# Fitting a minibinder to the loops of DinB

This site on the damage-inducible protein DinB, from Pseudomonadota, is built mostly of loops in which hydrophobic side chains sit beside charged ones. A binder has to cover the greasy surface without burying charges or backbone groups that have no partner. Here a helical minibinder of 73 residues is varied against that problem.

Target sequence: MDDTAFLENYRFLARYNRWCNQRLYDSCEQLSDEERKRDRGAFFGSIHRTLNHLVLGDQGWLRRFRQCAHDHRTDIASLDESVLELPATYTLDQVLYEDWAALRAKRAQLDAAIEVWLGDLPAGATQWTMRYHNLKGMAREHPAWQAMTHFFNHQTHHRGQVTTLLMQAGVDPGVTDAIALV

Starting binder: VTPEDLQALMAKIRAEMTPEMFRALFRANAKNAEQTEAAVRPFLSPETFEDVKRVFSDPEMGNKLFGLLNYDL

Predicted complex (target, then binder):
Amino acid sequence: MDDTAFLENYRFLARYNRWCNQRLYDSCEQLSDEERKRDRGAFFGSIHRTLNHLVLGDQGWLRRFRQCAHDHRTDIASLDESVLELPATYTLDQVLYEDWAALRAKRAQLDAAIEVWLGDLPAGATQWTMRYHNLKGMAREHPAWQAMTHFFNHQTHHRGQVTTLLMQAGVDPGVTDAIALV
Amino acid sequence: VTPEDLQALMAKIRAEMTPEMFRALFRANAKNAEQTEAAVRPFLSPETFEDVKRVFSDPEMGNKLFGLLNYDL
């Protein structure tokens, strides 16, 4: 398999992710803090909690991607501890950023770091063996690309929950088509 | 039940986790505390299992434990 094309797929998904998050957060900005935090019955209750879950999940995975790259002699400077502030132990629904401006700033910081991360990866990186323990202590081992696919799919999944909540709150989030970027 | 109690329980669970327990949790697809308890009971020491029951008796910490056990974080 030509890994160059496969890696470029994830670089495209990173650009889409940043573009989509900027627009999504612009839409969420139209709501008051109370409206973003209102329990609307979603899986994580509110828009705010769903966005916190995304930032939490991203940091957990990015830490593992950094370790994977390090294990393969690749230094990813964009994913240092000043960017990845996730505690070693955390819960699925933990609210890392109660303040809206802080949450928005972290999302923007992560999206920029994700693009740099994928830009810095060498050919063959999608095929790297990724090894880690999850929070319940289970050892996991698989090709890195499977986690990369999960990473962007997870973001799209939860962004879809947020766009539904926005529409129900009277805010049209606009176009989400990734093909619009080609 | 405190966040510290949950953290201590998770340390015990990590020490006792096996591939068999991990697969059992996935297959159970538990929707509540009782189903989660049933899925993990065969794999945990009696002391750790009593801690699981105690944490599940607390609404807030029980919800957090549910997520930690039933999702691959």

All structures and binding outcomes below come from computation, and none has been measured. Each mutant is built from and compared with the reference, the best design so far, which at first is the starting binder. Replacements are always in the binder.

## 1. R14->F and L68->H

With R14->F in helix 1 and L68->H in helix 5, the mutant is predicted to bind much more weakly. In the reference, binder R14 hydrogen-bonds to the backbone of target L135 and lies along target residues 135 to 137, while binder L68 rests against that same leucine. The mutant cannot be placed reliably. Phenylalanine cannot supply the hydrogen bond and histidine makes a nonpolar contact more polar, so either may be responsible.

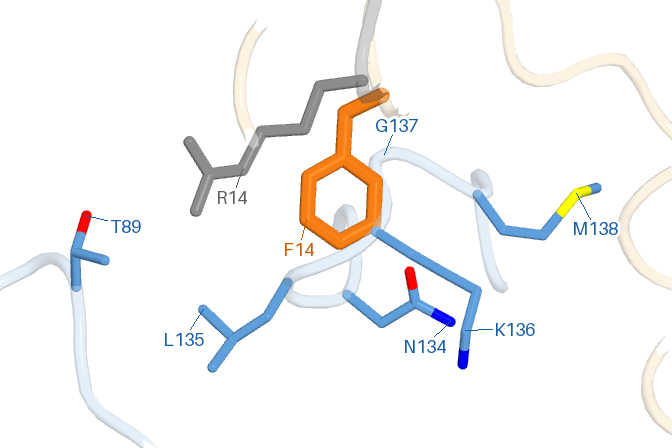
R14->F laid onto the reference pose, with the old side chain gray, the new one orange, and target residues including L135, K136 and G137 blue. Throughout, dashed lines are the polar contacts of just the one model drawn; the text follows the consensus of the predictions, so the two can differ.

## 2. I13->F

I13->F, in helix 1, is expected to hurt. The isoleucine only grazes target K136, and the mutant's binding geometry is uncertain. The contacts do not explain the loss, though a rigid ring may fit this helix position poorly.

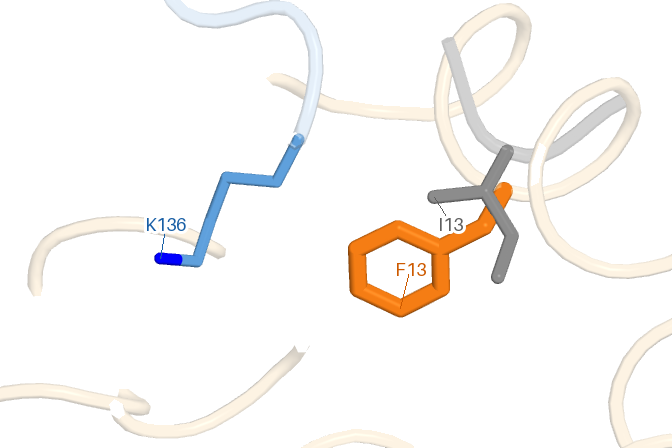
I13->F beside target K136.

## 3. K64->L and L69->V

The helix 5 pair K64->L and L69->V is strongly disfavored by the calculation. Binder K64 lies against target T91 and forms a salt bridge with target D93, whereas binder L69 scarcely reaches target K136. No dependable arrangement emerges for the mutant. Losing the charge pair is a plausible cost, but valine, a poor helix former, may also contribute.

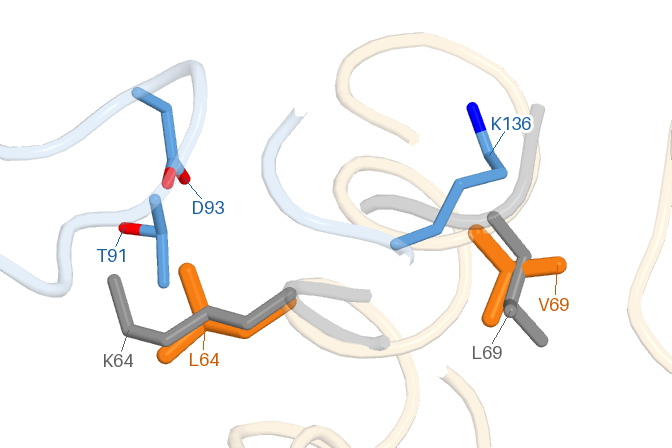
K64->L and L69->V laid onto the reference pose, with target T91, D93 and K136.

## 4. R14->G and L68->I

When R14->G accompanies L68->I, the modelled interaction gets weaker. Both original residues touch target L135, and the new contacts are unresolved. Glycine removes the side chain that bonds to the target backbone and may loosen helix 1. Isoleucine stays hydrophobic but branches closer to the backbone, and its share of the loss is unknown.

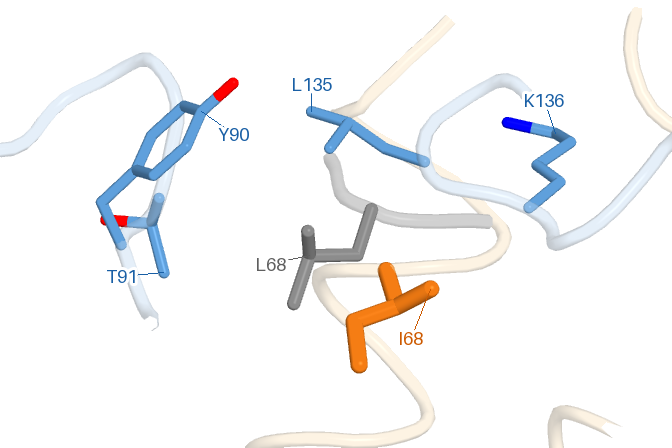
L68->I among target Y90, T91, L135 and K136.

## 5. Y71->H

Y71->H, in the binder's C-terminal loop, is computed to be highly unfavorable. The tyrosine sits against target F43 and L92, and its backbone hydrogen-bonds to target K136. Histidine could in principle keep a backbone bond, so its smaller, more polar ring is the likelier problem. There is no trustworthy model of the mutant complex to check this against.

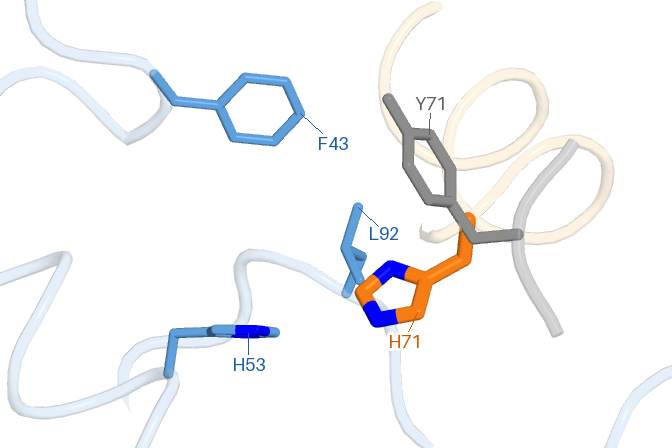
Y71->H laid onto the reference pose, near target F43, H53 and L92.

## 6. L69->H

On its own, L69->H is expected to hurt badly. This helix 5 leucine makes only glancing contact with target K136, and the mutant has no clear placement, so the contacts leave the result unexplained. The leucine may instead support the binder's own fold.

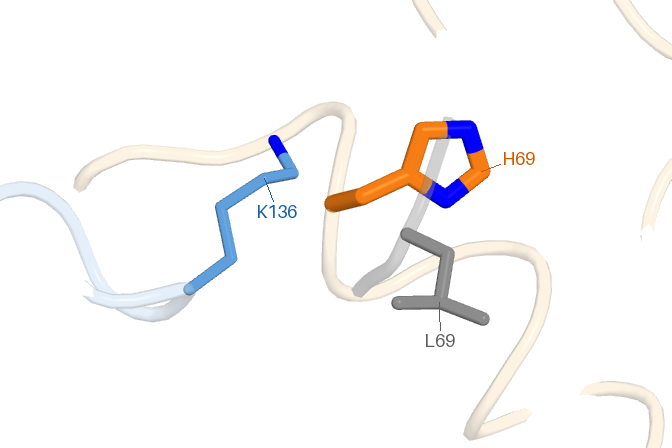
L69->H laid onto the reference pose, next to target K136.

## 7. F22->E and N63->F

Carrying F22->E in helix 2 and N63->F in helix 5, the mutant is predicted to bind much more tightly. Binder F22 lies against target K136, M138 and R140, a largely positive patch. Glutamate still touches the lysine and methionine, and adds salt bridges to target K136 and R140 and a hydrogen bond to target N134. Binder N63 has no lasting contact, whereas F63 reaches target F43 and D93.

Matched charge and new aromatic packing may both contribute, apparently outweighing the contacts that binder M10 and L25 lose with target K136. This mutant becomes the reference.

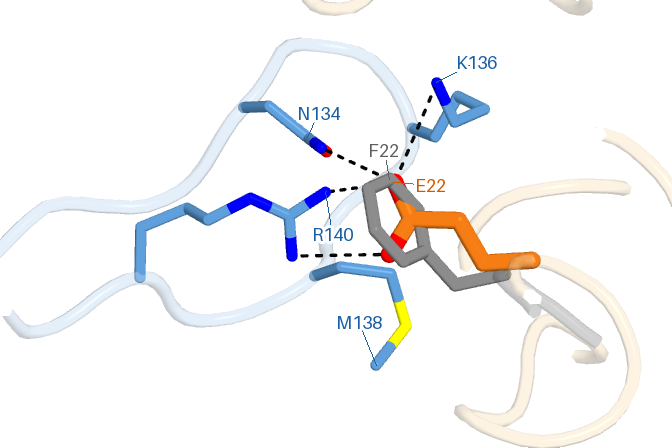
F22->E with target N134, K136, M138 and R140.

## 8. T18->Q and K64->L

The combination of T18->Q and K64->L makes the modelled interaction much weaker. Binder T18, in a loop, only brushes target M138. Binder K64 now hydrogen-bonds to target T91 as well as pairing with target D93, and a leucine side chain can do neither. The new geometry is uncertain, but the similar outcome of mutant 3 points toward the lysine without isolating it.

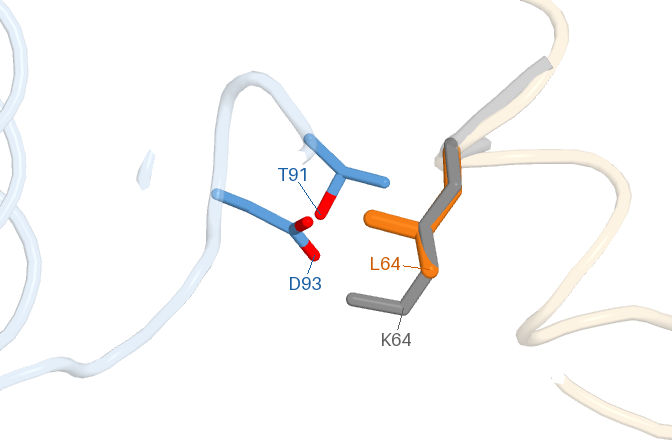
K64->L laid onto the reference pose, with target T91 and D93.

## 9. R14->K and L68->K

Together, R14->K and L68->K are computed to be very unfavorable. Their contacts cannot be assigned with confidence. Lysine keeps the charge of binder R14 but may not reproduce its hydrogen bond to the backbone of target L135. At binder position 68, it puts a charge where leucine meets nonpolar surface.

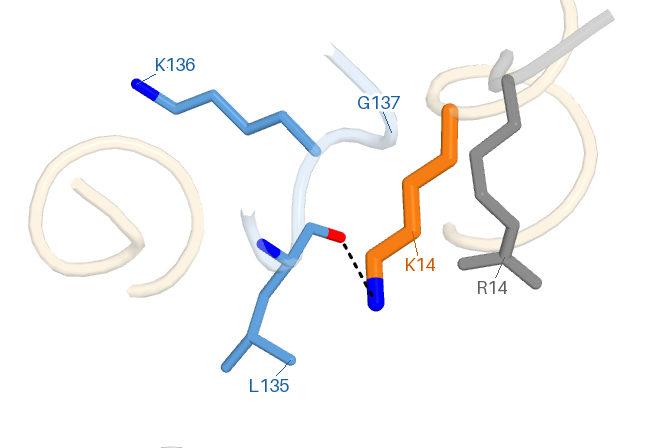
R14->K beside target L135, K136 and G137.

## 10. M17->W and F63->R

M17->W with F63->R is heavily disfavored by the calculation. In the reference, the binder's loop residue M17 leans on target K136 and M138, and binder F63 on target F43 and D93. The mutant settles into no convincing position. Tryptophan may be too bulky, and arginine gives up an aromatic contact, even though an acidic partner lies nearby.

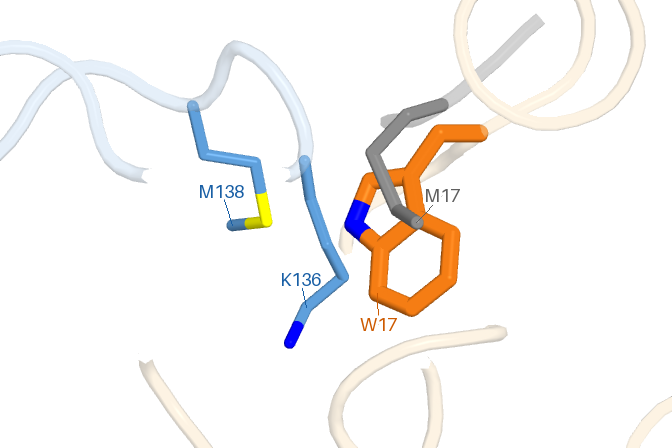
M17->W near target K136 and M138.

## 11. M17->S

The M17->S mutant is predicted to bind more weakly. Serine hardly reaches target K136 and M138, where methionine makes firm contact. Binder L25 regains its contact with target K136, but this apparently does not make up for the missing long, nonpolar side chain.

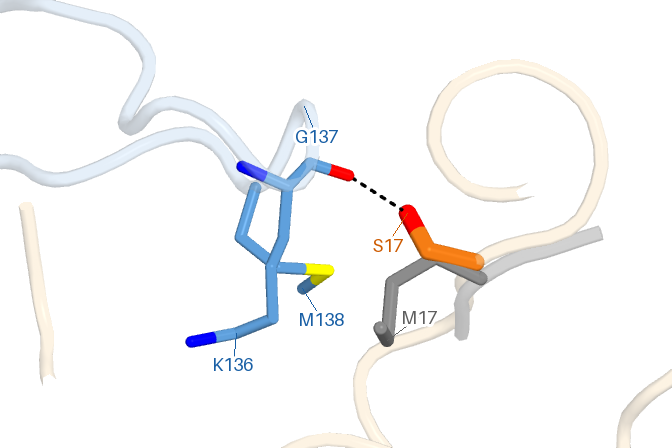
M17->S with target K136, G137 and M138.

## 12. L73->E

L73->E, at the binder's C-terminus, leaves the modelled interaction essentially unchanged. Leucine touches target L92 and L135, and its backbone hydrogen-bonds to target R64 and L135. Of these, glutamate keeps only the L92 contact, but it gains a hydrogen bond to target H154. Binder Q7 and L68 also pick up target T89 and T91, respectively. Gains and losses seem to cancel, and the reference keeps L73.

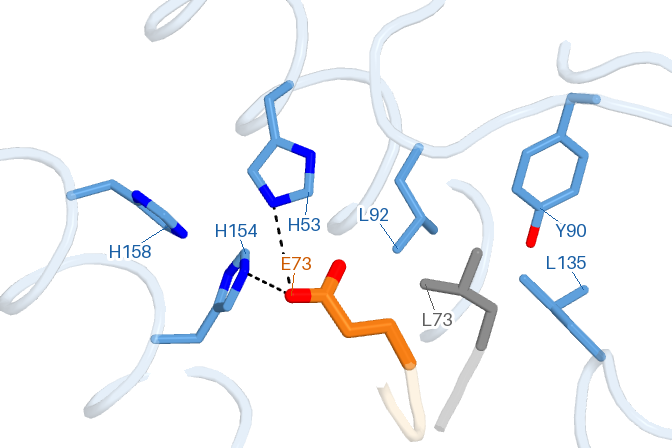
L73->E among target residues including L92, L135 and H154.

## 13. P19->Y and E22->S

Much weaker binding is predicted for P19->Y with E22->S, both in helix 2. Binder P19 rests on target M138, and binder E22 bonds with target N134, K136 and R140. The mutant's contacts are undetermined. Serine cannot form the salt bridges, which is a likely cost, although exchanging compact proline for tyrosine could matter too.

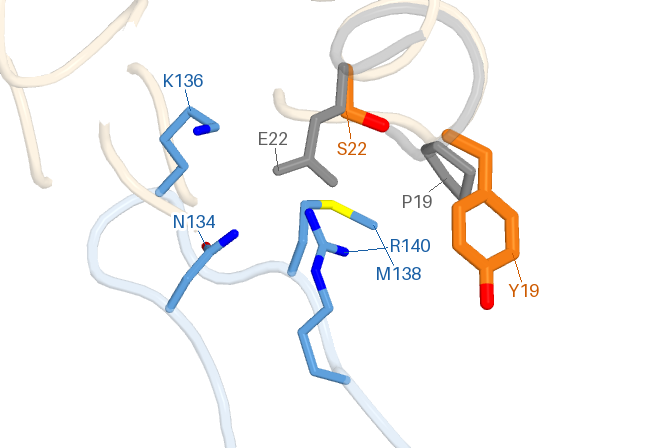
P19->Y and E22->S laid onto the reference pose, with target N134, K136, M138 and R140.

## 14. Y71->R and L73->V

Pairing Y71->R with L73->V is expected to hurt. Arginine preserves the tyrosine's contacts with target F43, L92 and K136. Valine holds on to target L92 and L135, but the backbone hydrogen bond to target R64 is gone. That loss, or a charge against hydrophobic surface, may outweigh new packing of binder Q7 against target T89 and binder K64 against target D93.

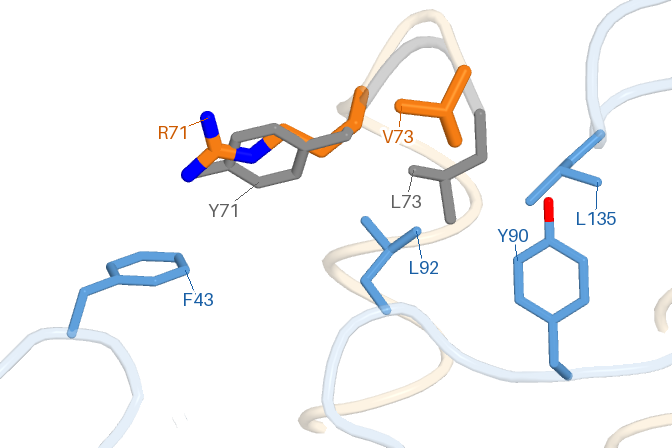
Y71->R and L73->V with target F43, Y90, L92 and L135.

## 15. G67->L

With G67->L in helix 5, the modelled interaction gets stronger. Glycine makes only marginal contact with target L92, while leucine fits against target F43, L92 and D93. Binder L73 also gains contact with target W61. The benefit belongs to this single replacement, probably because it fills a gap with a nonpolar side chain that also suits a helix. The mutant becomes the reference.

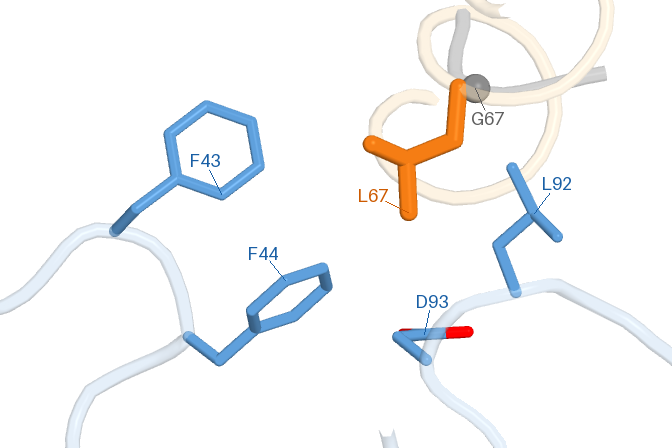
G67->L with target F43, F44, L92 and D93.

## 16. L68->F and L73->P

L68->F together with L73->P is favored by the calculation. Phenylalanine meets target L135 and K136, as leucine does. Proline keeps the backbone hydrogen bond to target R64 and the contact with target L92. It loses target W61 and, having no amide hydrogen, touches target L135 without the former backbone bond. A broader ring or a stiffer tail could explain the gain, but the contacts do not decide between them. Both replacements are carried forward.

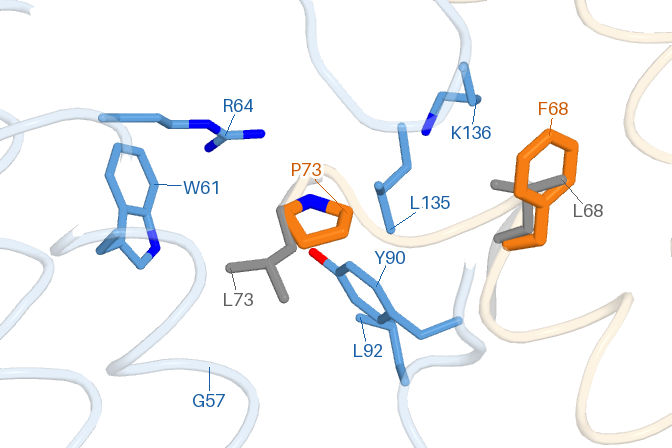
L68->F and L73->P among target residues including W61, R64, L92, L135 and K136.

## The resulting design

Mutant 16 is the best overall and is predicted to bind much more tightly than the starting binder, with a confidently modelled interface. It carries F22->E, N63->F, G67->L, L68->F and L73->P.

Its sequence: VTPEDLQALMAKIRAEMTPEMERALFRANAKNAEQTEAAVRPFLSPETFEDVKRVFSDPEMGFKLFLFLNYDP

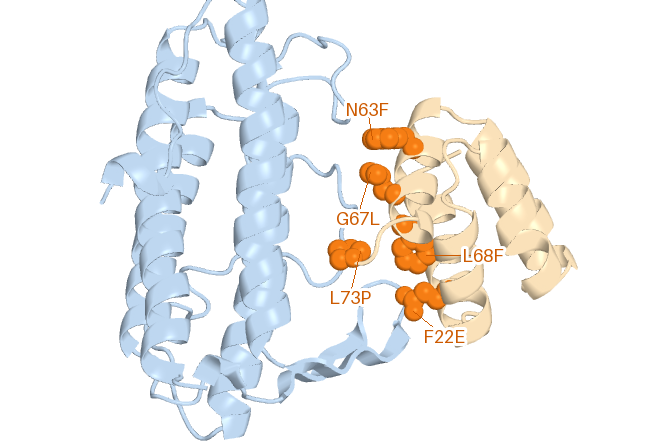
The whole complex, with the target pale blue, the binder pale orange and side chains that differ from the start as orange spheres.

## What the predictions favor against DinB

The predictions favor hydrophobic cover for target F43, F44, L92 and L135, supplied by binder F63, L67, F68, Y71 and P73. Single replacements support leucine over glycine at 67 and tyrosine over histidine at 71, while the evidence for F63, F68 and P73 comes from pairs. Position 73 appears tolerant, accepting even glutamate. Near target M138, methionine is favored over serine at binder position 17, and binder P19 adds packing.

Around this surface, the favored designs give the target's polar groups partners. Binder R14 bonds to the backbone of target L135, binder K64 pairs with target D93, and binder D72, never varied, engages target N134 and R140. Glutamate appears to suit binder position 22, though the final model retains its hydrogen bond to target N134 without the earlier salt bridges.

The calculations argue against removing these polar partners or putting positive charge at binder positions 63, 68 and 71, with the caution that each such change comes with a second replacement. They also disfavor phenylalanine at binder position 13 and histidine at 69, so a residue that makes little contact with the target is not necessarily free to change.